A helical protein surface poses a mixed chemical problem: a binder must cover nonpolar side chains while accommodating the charged and polar groups scattered among them. Here the surface belongs to an ESAT-6-like protein from Rhodococcus sp. EPR-157, and the binder is an antibody Fv.

Target sequence: MGEFAVELTDIENLVVRLRDMIDAVDRIVSELDSVASAVLSQWTGSAADAYAAAHADWLTSAHDLTVEITNVRIRAQQAQSSYVDSISTNLKMLGRI

Starting binder: VH: EVQLLESGGDLIQPGGSLRLSCAASGVTLRISFMSWVRQAPGKGLEWVSIIYPDGTTYYADSVKGRFTISRDNSKNTLYLQMHSLRAEDTAVYYCARVGIRLYMDVWGKGTTVTVSS VL: DIVMTQSPSFLSASVGDRVTITCRASQGIIDYLAWYQQKPGKAPKLLIQAASKLQSGVPSRFSGSGSGTEFTLTISSLQPEDFATYYCQQSLNIPATFGQGTKVEIK

Predicted complex (target, then binder):
Amino acid sequence: MGEFAVELTDIENLVVRLRDMIDAVDRIVSELDSVASAVLSQWTGSAADAYAAAHADWLTSAHDLTVEITNVRIRAQQAQSSYVDSISTNLKMLGRI
Amino acid sequence: EVQLLESGGDLIQPGGSLRLSCAASGVTLRISFMSWVRQAPGKGLEWVSIIYPDGTTYYADSVKGRFTISRDNSKNTLYLQMHSLRAEDTAVYYCARVGIRLYMDVWGKGTTVTVSS
Amino acid sequence: DIVMTQSPSFLSASVGDRVTITCRASQGIIDYLAWYQQKPGKAPKLLIQAASKLQSGVPSRFSGSGSGTEFTLTISSLQPEDFATYYCQQSLNIPATFGQGTKVEIK
């Protein structure tokens, strides 16, 4: 009960935290995109071009980060599901359920 | 306020070429994910292409090799260059701004391409 | 490609009805699901992103739920302006794919 329940609770907490992280990234990027677009609408020249290129690379990296966090979410949910299924299968084999 | 306005749709014969434009205001395309989505008459939505902020591009299999997405950062304009047009390319073409989680949060009004002999 | 399947394809309802539209993904997409509304002759409009996050300016009678492979869009009390075609879209992978649409008509 205690050790098993603590392990499942830790996995559940991780899945929630990963969702919250993606939500935070999404919000931050949306806010920064709005500010960056406003600045670049009135700023021109080689310095503005360098900034825009760096921002574009950062935004692409932020997308890639959300993909990697999503992959971790998938793996955590699969691990949780497989662990629960394995326990259920063992109980059925023992003829208890 | 982000606004997208497509143009360049026309009636064209099979095998022909067309370039669609999408003029943007209130957003800087060089730091945006931008996409083309089309809708054949009486049909659903079909994704066509996307360009990433870093310039990386992807295409639907149905248009790969025939269509090219690009942008002109100095004009803040997105393009779809279409070659070897077919009857099944007949559709309203929309440009759209895309968020980092690939949702299309701003759409243009659409421009109509008709491919007919 | 991730195939998105909507049901029903057509839905006839009266003003004030509670309407539910279902969208299924051919594989797990977590919460990477958007809902769009499209009126005749108009461009689609984003209603909901991330399965349940309502876009600014969208009435609170719209709600989304689900995760994994099955998702719902609910309109709690249908209004005259809600008669439209609704599309779901997965945004987990490229190519982005849409459901075939659900047309909500007046009864």

All structures and binding outcomes below are computed, not measured. Binder residues are marked HC (heavy chain) or LC (light chain) and numbered sequentially along each chain; unmarked residues belong to the target. Each step is compared with the reference, the best design so far.

We begin with HC Thr28Ile/Ile100Tyr. The threonine contacts Ser37 and Leu40, with a backbone hydrogen bond to Ser37, while the isoleucine lies against Asp26, Val29 and His63. In this model, the pair appears to improve binding, and it becomes the reference. HC Ile28 keeps the packing without the hydrogen bond. HC Tyr100 adds hydrogen bonds to the side chain and backbone of Asp26, though salt bridges to Asp23 and Arg73 disappear elsewhere. A hydroxyl-tipped ring plausibly suits this partly polar patch, but either replacement could be responsible.

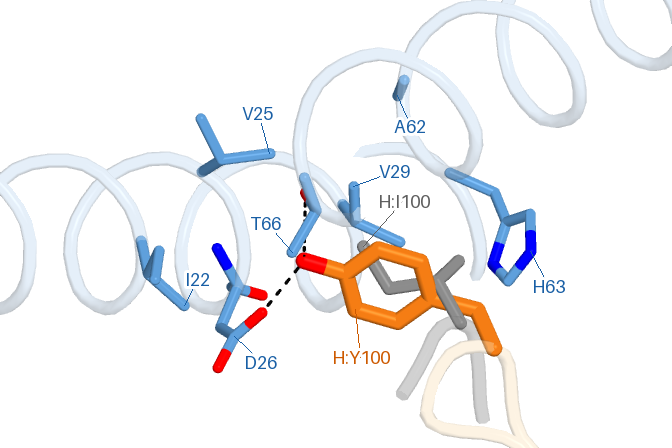
HC Ile100Tyr near Asp26, Val29 and His63, with the old side chain gray, the new one orange and target residues blue. Throughout, dashed lines are the polar contacts of just the one model drawn; some don't hold up in repeat predictions, and the text doesn't count them.

Next comes HC Ile31Ser/Arg101Tyr with LC Ile30Pro. The old residues touch, respectively, the Ala36, Leu40, Ala52 and His55 cluster; Asp26; and Arg73 and Ile74. Once these replacements are made, the predicted interaction is severely undermined. The proline keeps both neighbors and HC Tyr101 finds Ile22 and Thr66, but HC Ser31 only grazes the target and HC Tyr100 loses its hydrogen bonds to Asp26. Uncovering the largely nonpolar cluster is one likely cost.

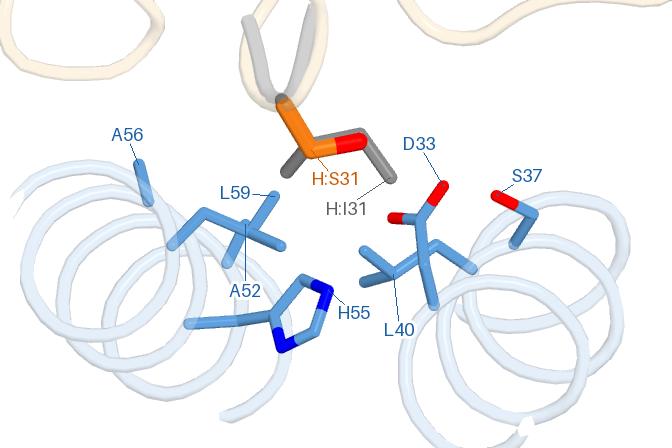
HC Ile31Ser near Leu40, Ala52 and His55.

Consider HC Ile31Met/Pro53Val/Tyr100Val. The isoleucine covers that cluster, the proline rests on Ala56 and Leu59, and the tyrosine reaches from Asp26 to His63. This combination is predicted to hurt binding. The first two replacements keep their neighbors, but HC Val100 no longer reaches Asp26, and the binder shifts on the target. Valine may be too small here.

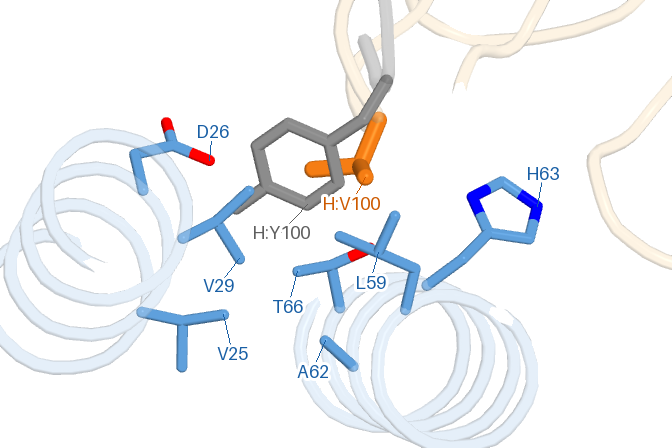
HC Tyr100Val near Asp26, Val29 and His63.

HC Tyr52Ala/Tyr100Trp with LC Tyr32Asn replaces tyrosines that hydrogen-bond to His63, Asp26 and Thr70, respectively. In this binder, the set reduces predicted binding. HC Trp100 packs broadly and still bonds to Asp26, whereas HC Ala52 and LC Asn32 hardly reach the target. The larger ring apparently cannot make up for the losses elsewhere.

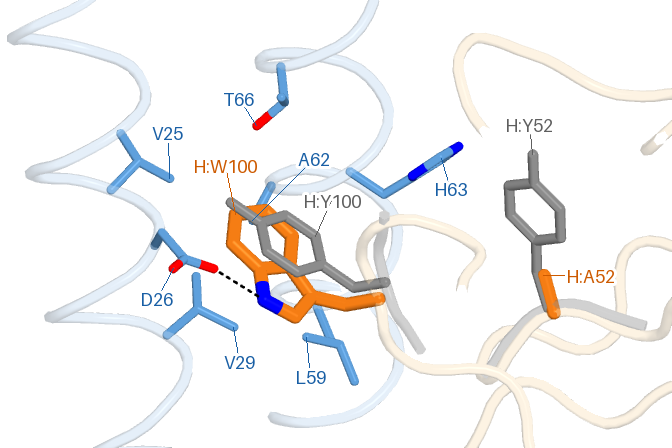
HC Tyr52Ala/Tyr100Trp near Asp26, Leu59 and His63.

HC Ile31Leu exchanges the residue covering Ala36, Leu40, Ala52 and His55 for its isomer. The model suggests that this leaves the binder worse at binding. Leucine misses Ala52, and LC Leu92 loses contact with Thr70. Since size and hydrophobicity hardly change, the position of the branch probably matters.

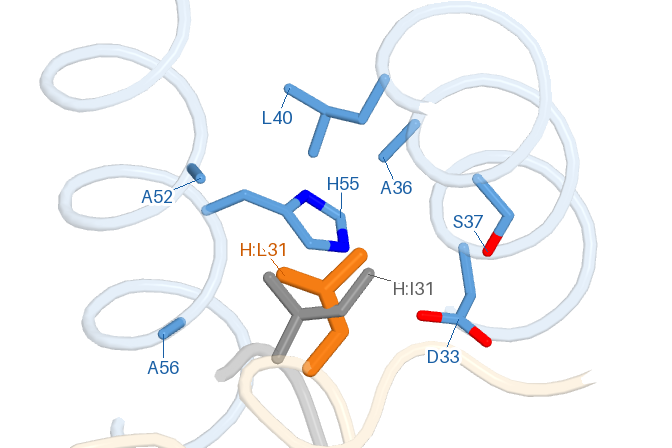
HC Ile31Leu near Ala36, Leu40, Ala52 and His55.

In HC Leu29Ile with LC Asp31Glu/Tyr32His, only the tyrosine starts with a steady contact, hydrogen-bonding to Thr70. With these replacements, the modelled interaction is strengthened, and all three enter the reference. LC His32 keeps that bond, HC Ile29 stays off the target, and LC Glu31 forms a salt bridge with Arg73. Glutamate's extra methylene plausibly supplies the reach, although its contribution is not isolated.

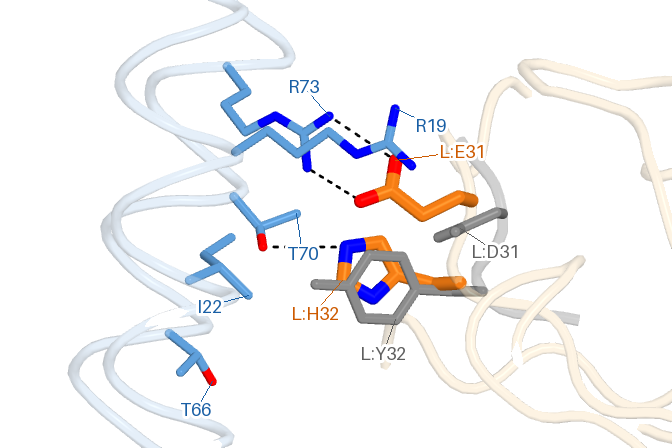
LC Asp31Glu/Tyr32His near Thr70 and Arg73.

Let's talk about HC Arg30Leu/Pro53Leu with LC His32Leu. The arginine skims Ala52 and Ala56, the proline sits on Ala56 and Leu59, and the histidine bonds to Thr70. The change hurts predicted binding. The HC leucines gain packing on Ala52 and Thr60, but the Thr70 hydrogen bond goes, and HC Ile31 loses Ala36 and Leu40. Added nonpolar bulk may disturb the existing fit.

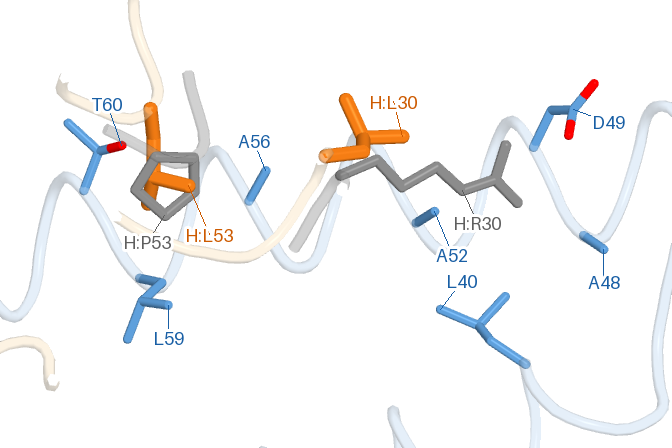
HC Arg30Leu/Pro53Leu near Ala52, Ala56 and Leu59.

HC Arg30Glu reverses the charge of that lightly engaged arginine. It does not appreciably alter computed binding, and the reference stands. Glutamate settles against Ala52, suggesting that charge matters little here.

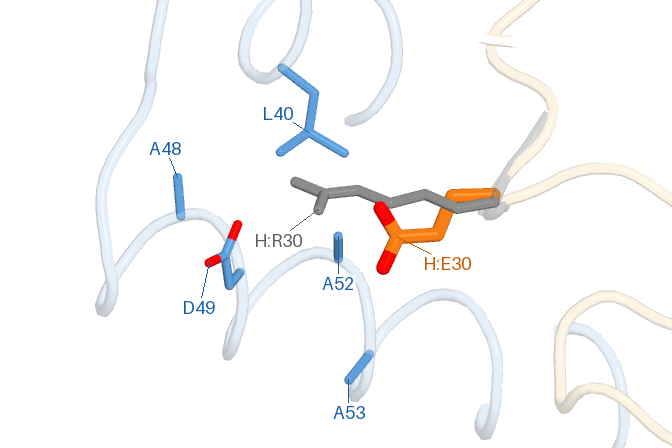
HC Arg30Glu near Asp49 and Ala52.

HC Tyr100Ala removes a ring that now touches Val25, Asp26, Val29, Leu59, Ala62, His63 and Thr66. In this model, the binder appears worse at engaging the target. Only the backbone hydrogen bond to His63 survives at this position. Because the replacement is made alone, it is good evidence that the side chain contributes, probably by filling the space between helices.

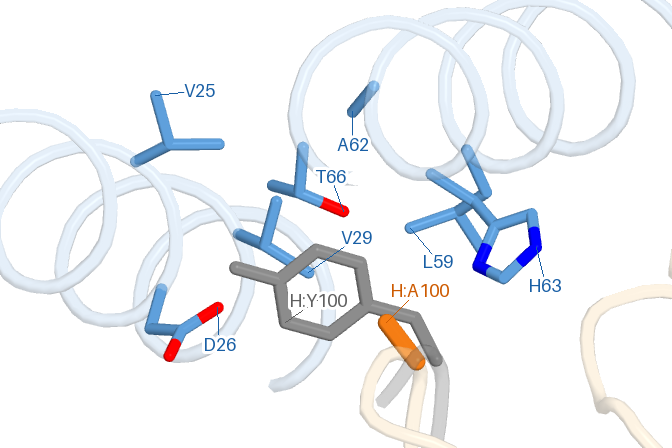
HC Tyr100Ala near Val25, Val29, Leu59 and His63.

HC Ile28Thr with LC Glu31Asp/His32Gly alters the contacts with Ser37 and Leu40, Arg73, and Thr70, respectively. Afterward, the predicted interaction is roughly preserved, and the reference stays. Yet the threonine and aspartate only brush their partners, and the glycine has no steady contact. The contacts do not explain this tolerance, which cautions against crediting these positions for the earlier gains.

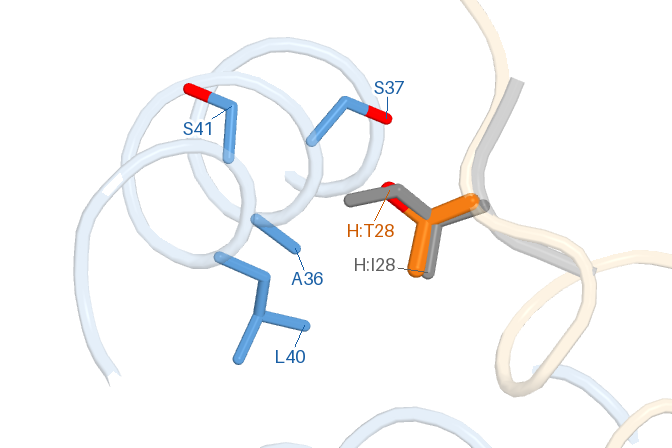
HC Ile28Thr near Ser37 and Leu40.

Now take HC Arg101Tyr/Leu102Phe, where arginine forms a salt bridge with Asp26 and leucine touches His63. The pair is expected to hurt binding. HC Phe102 keeps His63, and HC Tyr101 bonds to the Ile22 backbone, but the salt bridge is gone. HC Tyr100 again trades its Asp26 hydrogen bonds for others around Ala62 and His63. Both designs containing HC Tyr101 show this switch, so that ring may displace its neighbor.

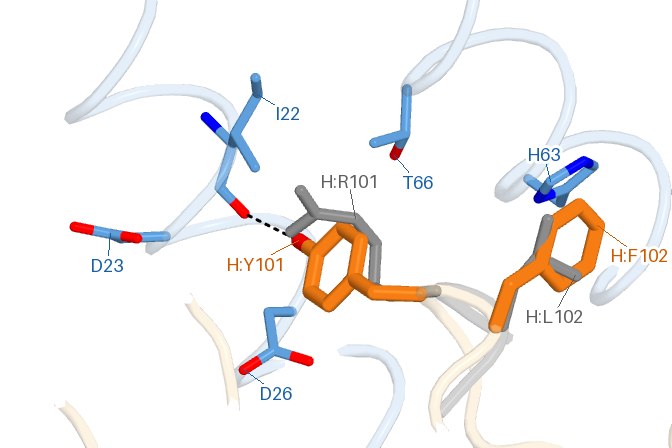
HC Arg101Tyr/Leu102Phe near Ile22, Asp26 and His63.

HC Tyr100Phe/Arg101His/Leu102Val changes both residues that bond to Asp26, plus the leucine on His63. In this binder, the set leaves predicted binding about the same and is not adopted. HC Phe100 retains most of the packing, HC His101 hydrogen-bonds to Asp26, and HC Val102 scarcely meets His63. The hydroxyl and salt bridge thus seem dispensable in this combination, perhaps because histidine satisfies Asp26.

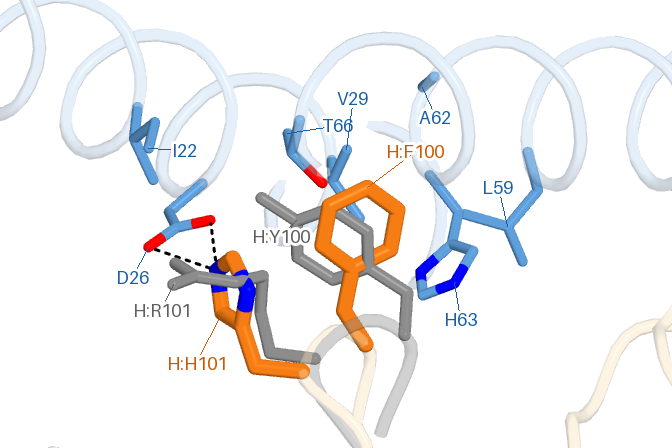
HC Tyr100Phe/Arg101His near Asp26, Val29 and His63.

LC Ile30Leu reshapes the side chain lying on Arg73 and Ile74. In this model, it appears to improve binding, and it joins the reference. Leucine keeps both partners, while LC Glu31 gains contact with Arg19. The different branching may let the loop settle more favorably.

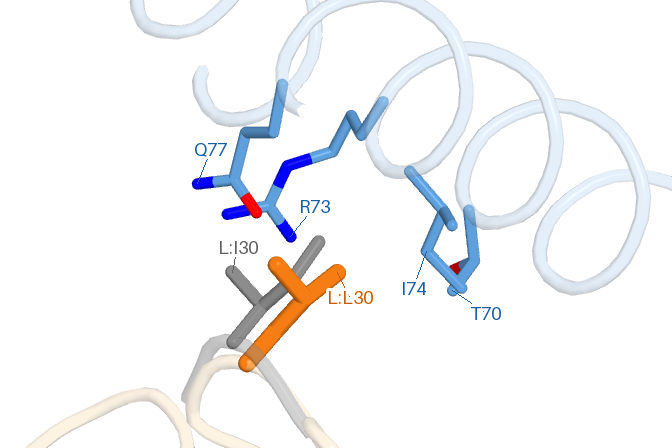
LC Ile30Leu near Arg73 and Ile74.

HC Ile28Glu/Pro53Tyr replaces the nonpolar residues on Ser37 and Leu40, and on Ala56 and Leu59. Once it is made, the computed interaction is greatly weakened. HC Glu28 keeps only Leu40. HC Tyr53 retains proline's partners, but HC Phe33 loses Leu59 and HC Asp54 loses its backbone hydrogen bond to Thr60. A charge against leucine or a bulky ring in place of proline could each be costly.

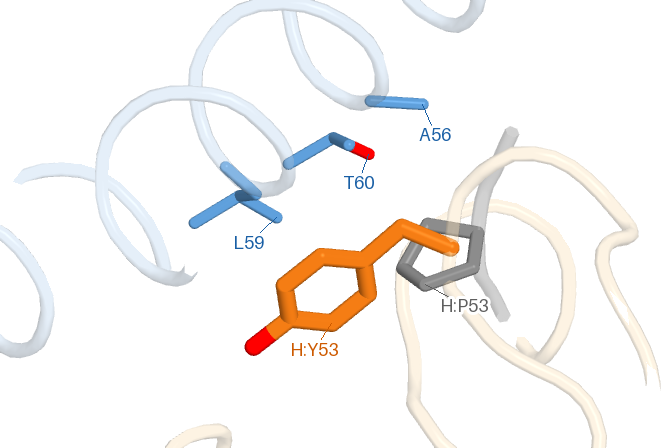
HC Pro53Tyr near Ala56, Leu59 and Thr60.

Turn to HC Phe33Leu/Tyr100Phe, whose original rings both touch Leu59 and His63. This pair is predicted to hurt binding badly. HC Leu33 loses His63, and HC Phe100 keeps its packing but makes no hydrogen bonds, even through its backbone. Since HC Phe100 is tolerated in another combination, suspicion falls on HC Leu33, though Asp26 also lacks the histidine partner it has there.

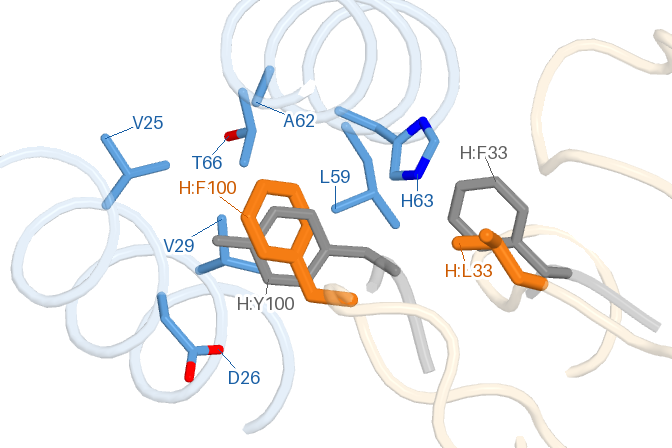
HC Phe33Leu/Tyr100Phe near Asp26, Leu59 and His63.

The best design overall carries HC Thr28Ile/Leu29Ile/Ile100Tyr and LC Ile30Leu/Asp31Glu/Tyr32His. It is predicted to bind far better than the start, with a confidently modelled interface.

Final binder: VH: EVQLLESGGDLIQPGGSLRLSCAASGVIIRISFMSWVRQAPGKGLEWVSIIYPDGTTYYADSVKGRFTISRDNSKNTLYLQMHSLRAEDTAVYYCARVGYRLYMDVWGKGTTVTVSS VL: DIVMTQSPSFLSASVGDRVTITCRASQGILEHLAWYQQKPGKAPKLLIQAASKLQSGVPSRFSGSGSGTEFTLTISSLQPEDFATYYCQQSLNIPATFGQGTKVEIK

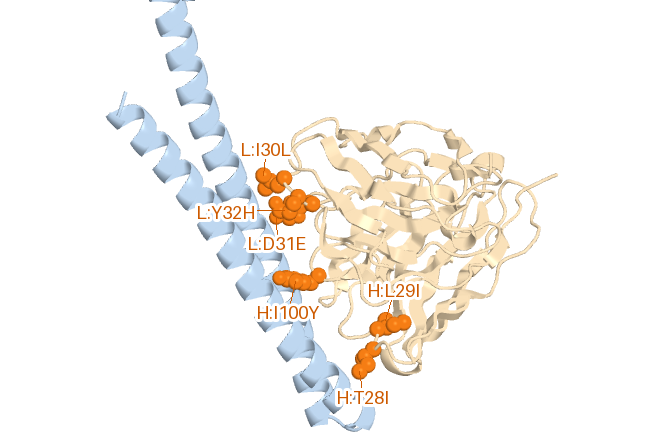
The final complex, with the target pale blue, the binder pale orange and side chains that differ from the start as orange spheres.

The predictions favor an aromatic ring at HC 100, spanning Val25, Val29, Leu59 and His63, with a polar partner for Asp26 such as arginine or histidine at HC 101. They favor isoleucine at HC 31 over the Leu40 cluster and leucine at LC 30 against Arg73 and Ile74. On evidence from combined replacements, they also favor keeping HC Phe33 and Tyr52 around His63, and compact HC Pro53 on Ala56 and Leu59. LC Glu31 complements Arg19 and Arg73, but it appears more negotiable, as do HC 30 and LC 32. They argue against shrinking HC 100 or reshaping HC 31 and, less directly, against tyrosine at HC 101, larger residues at HC 53 and an acid at HC 28.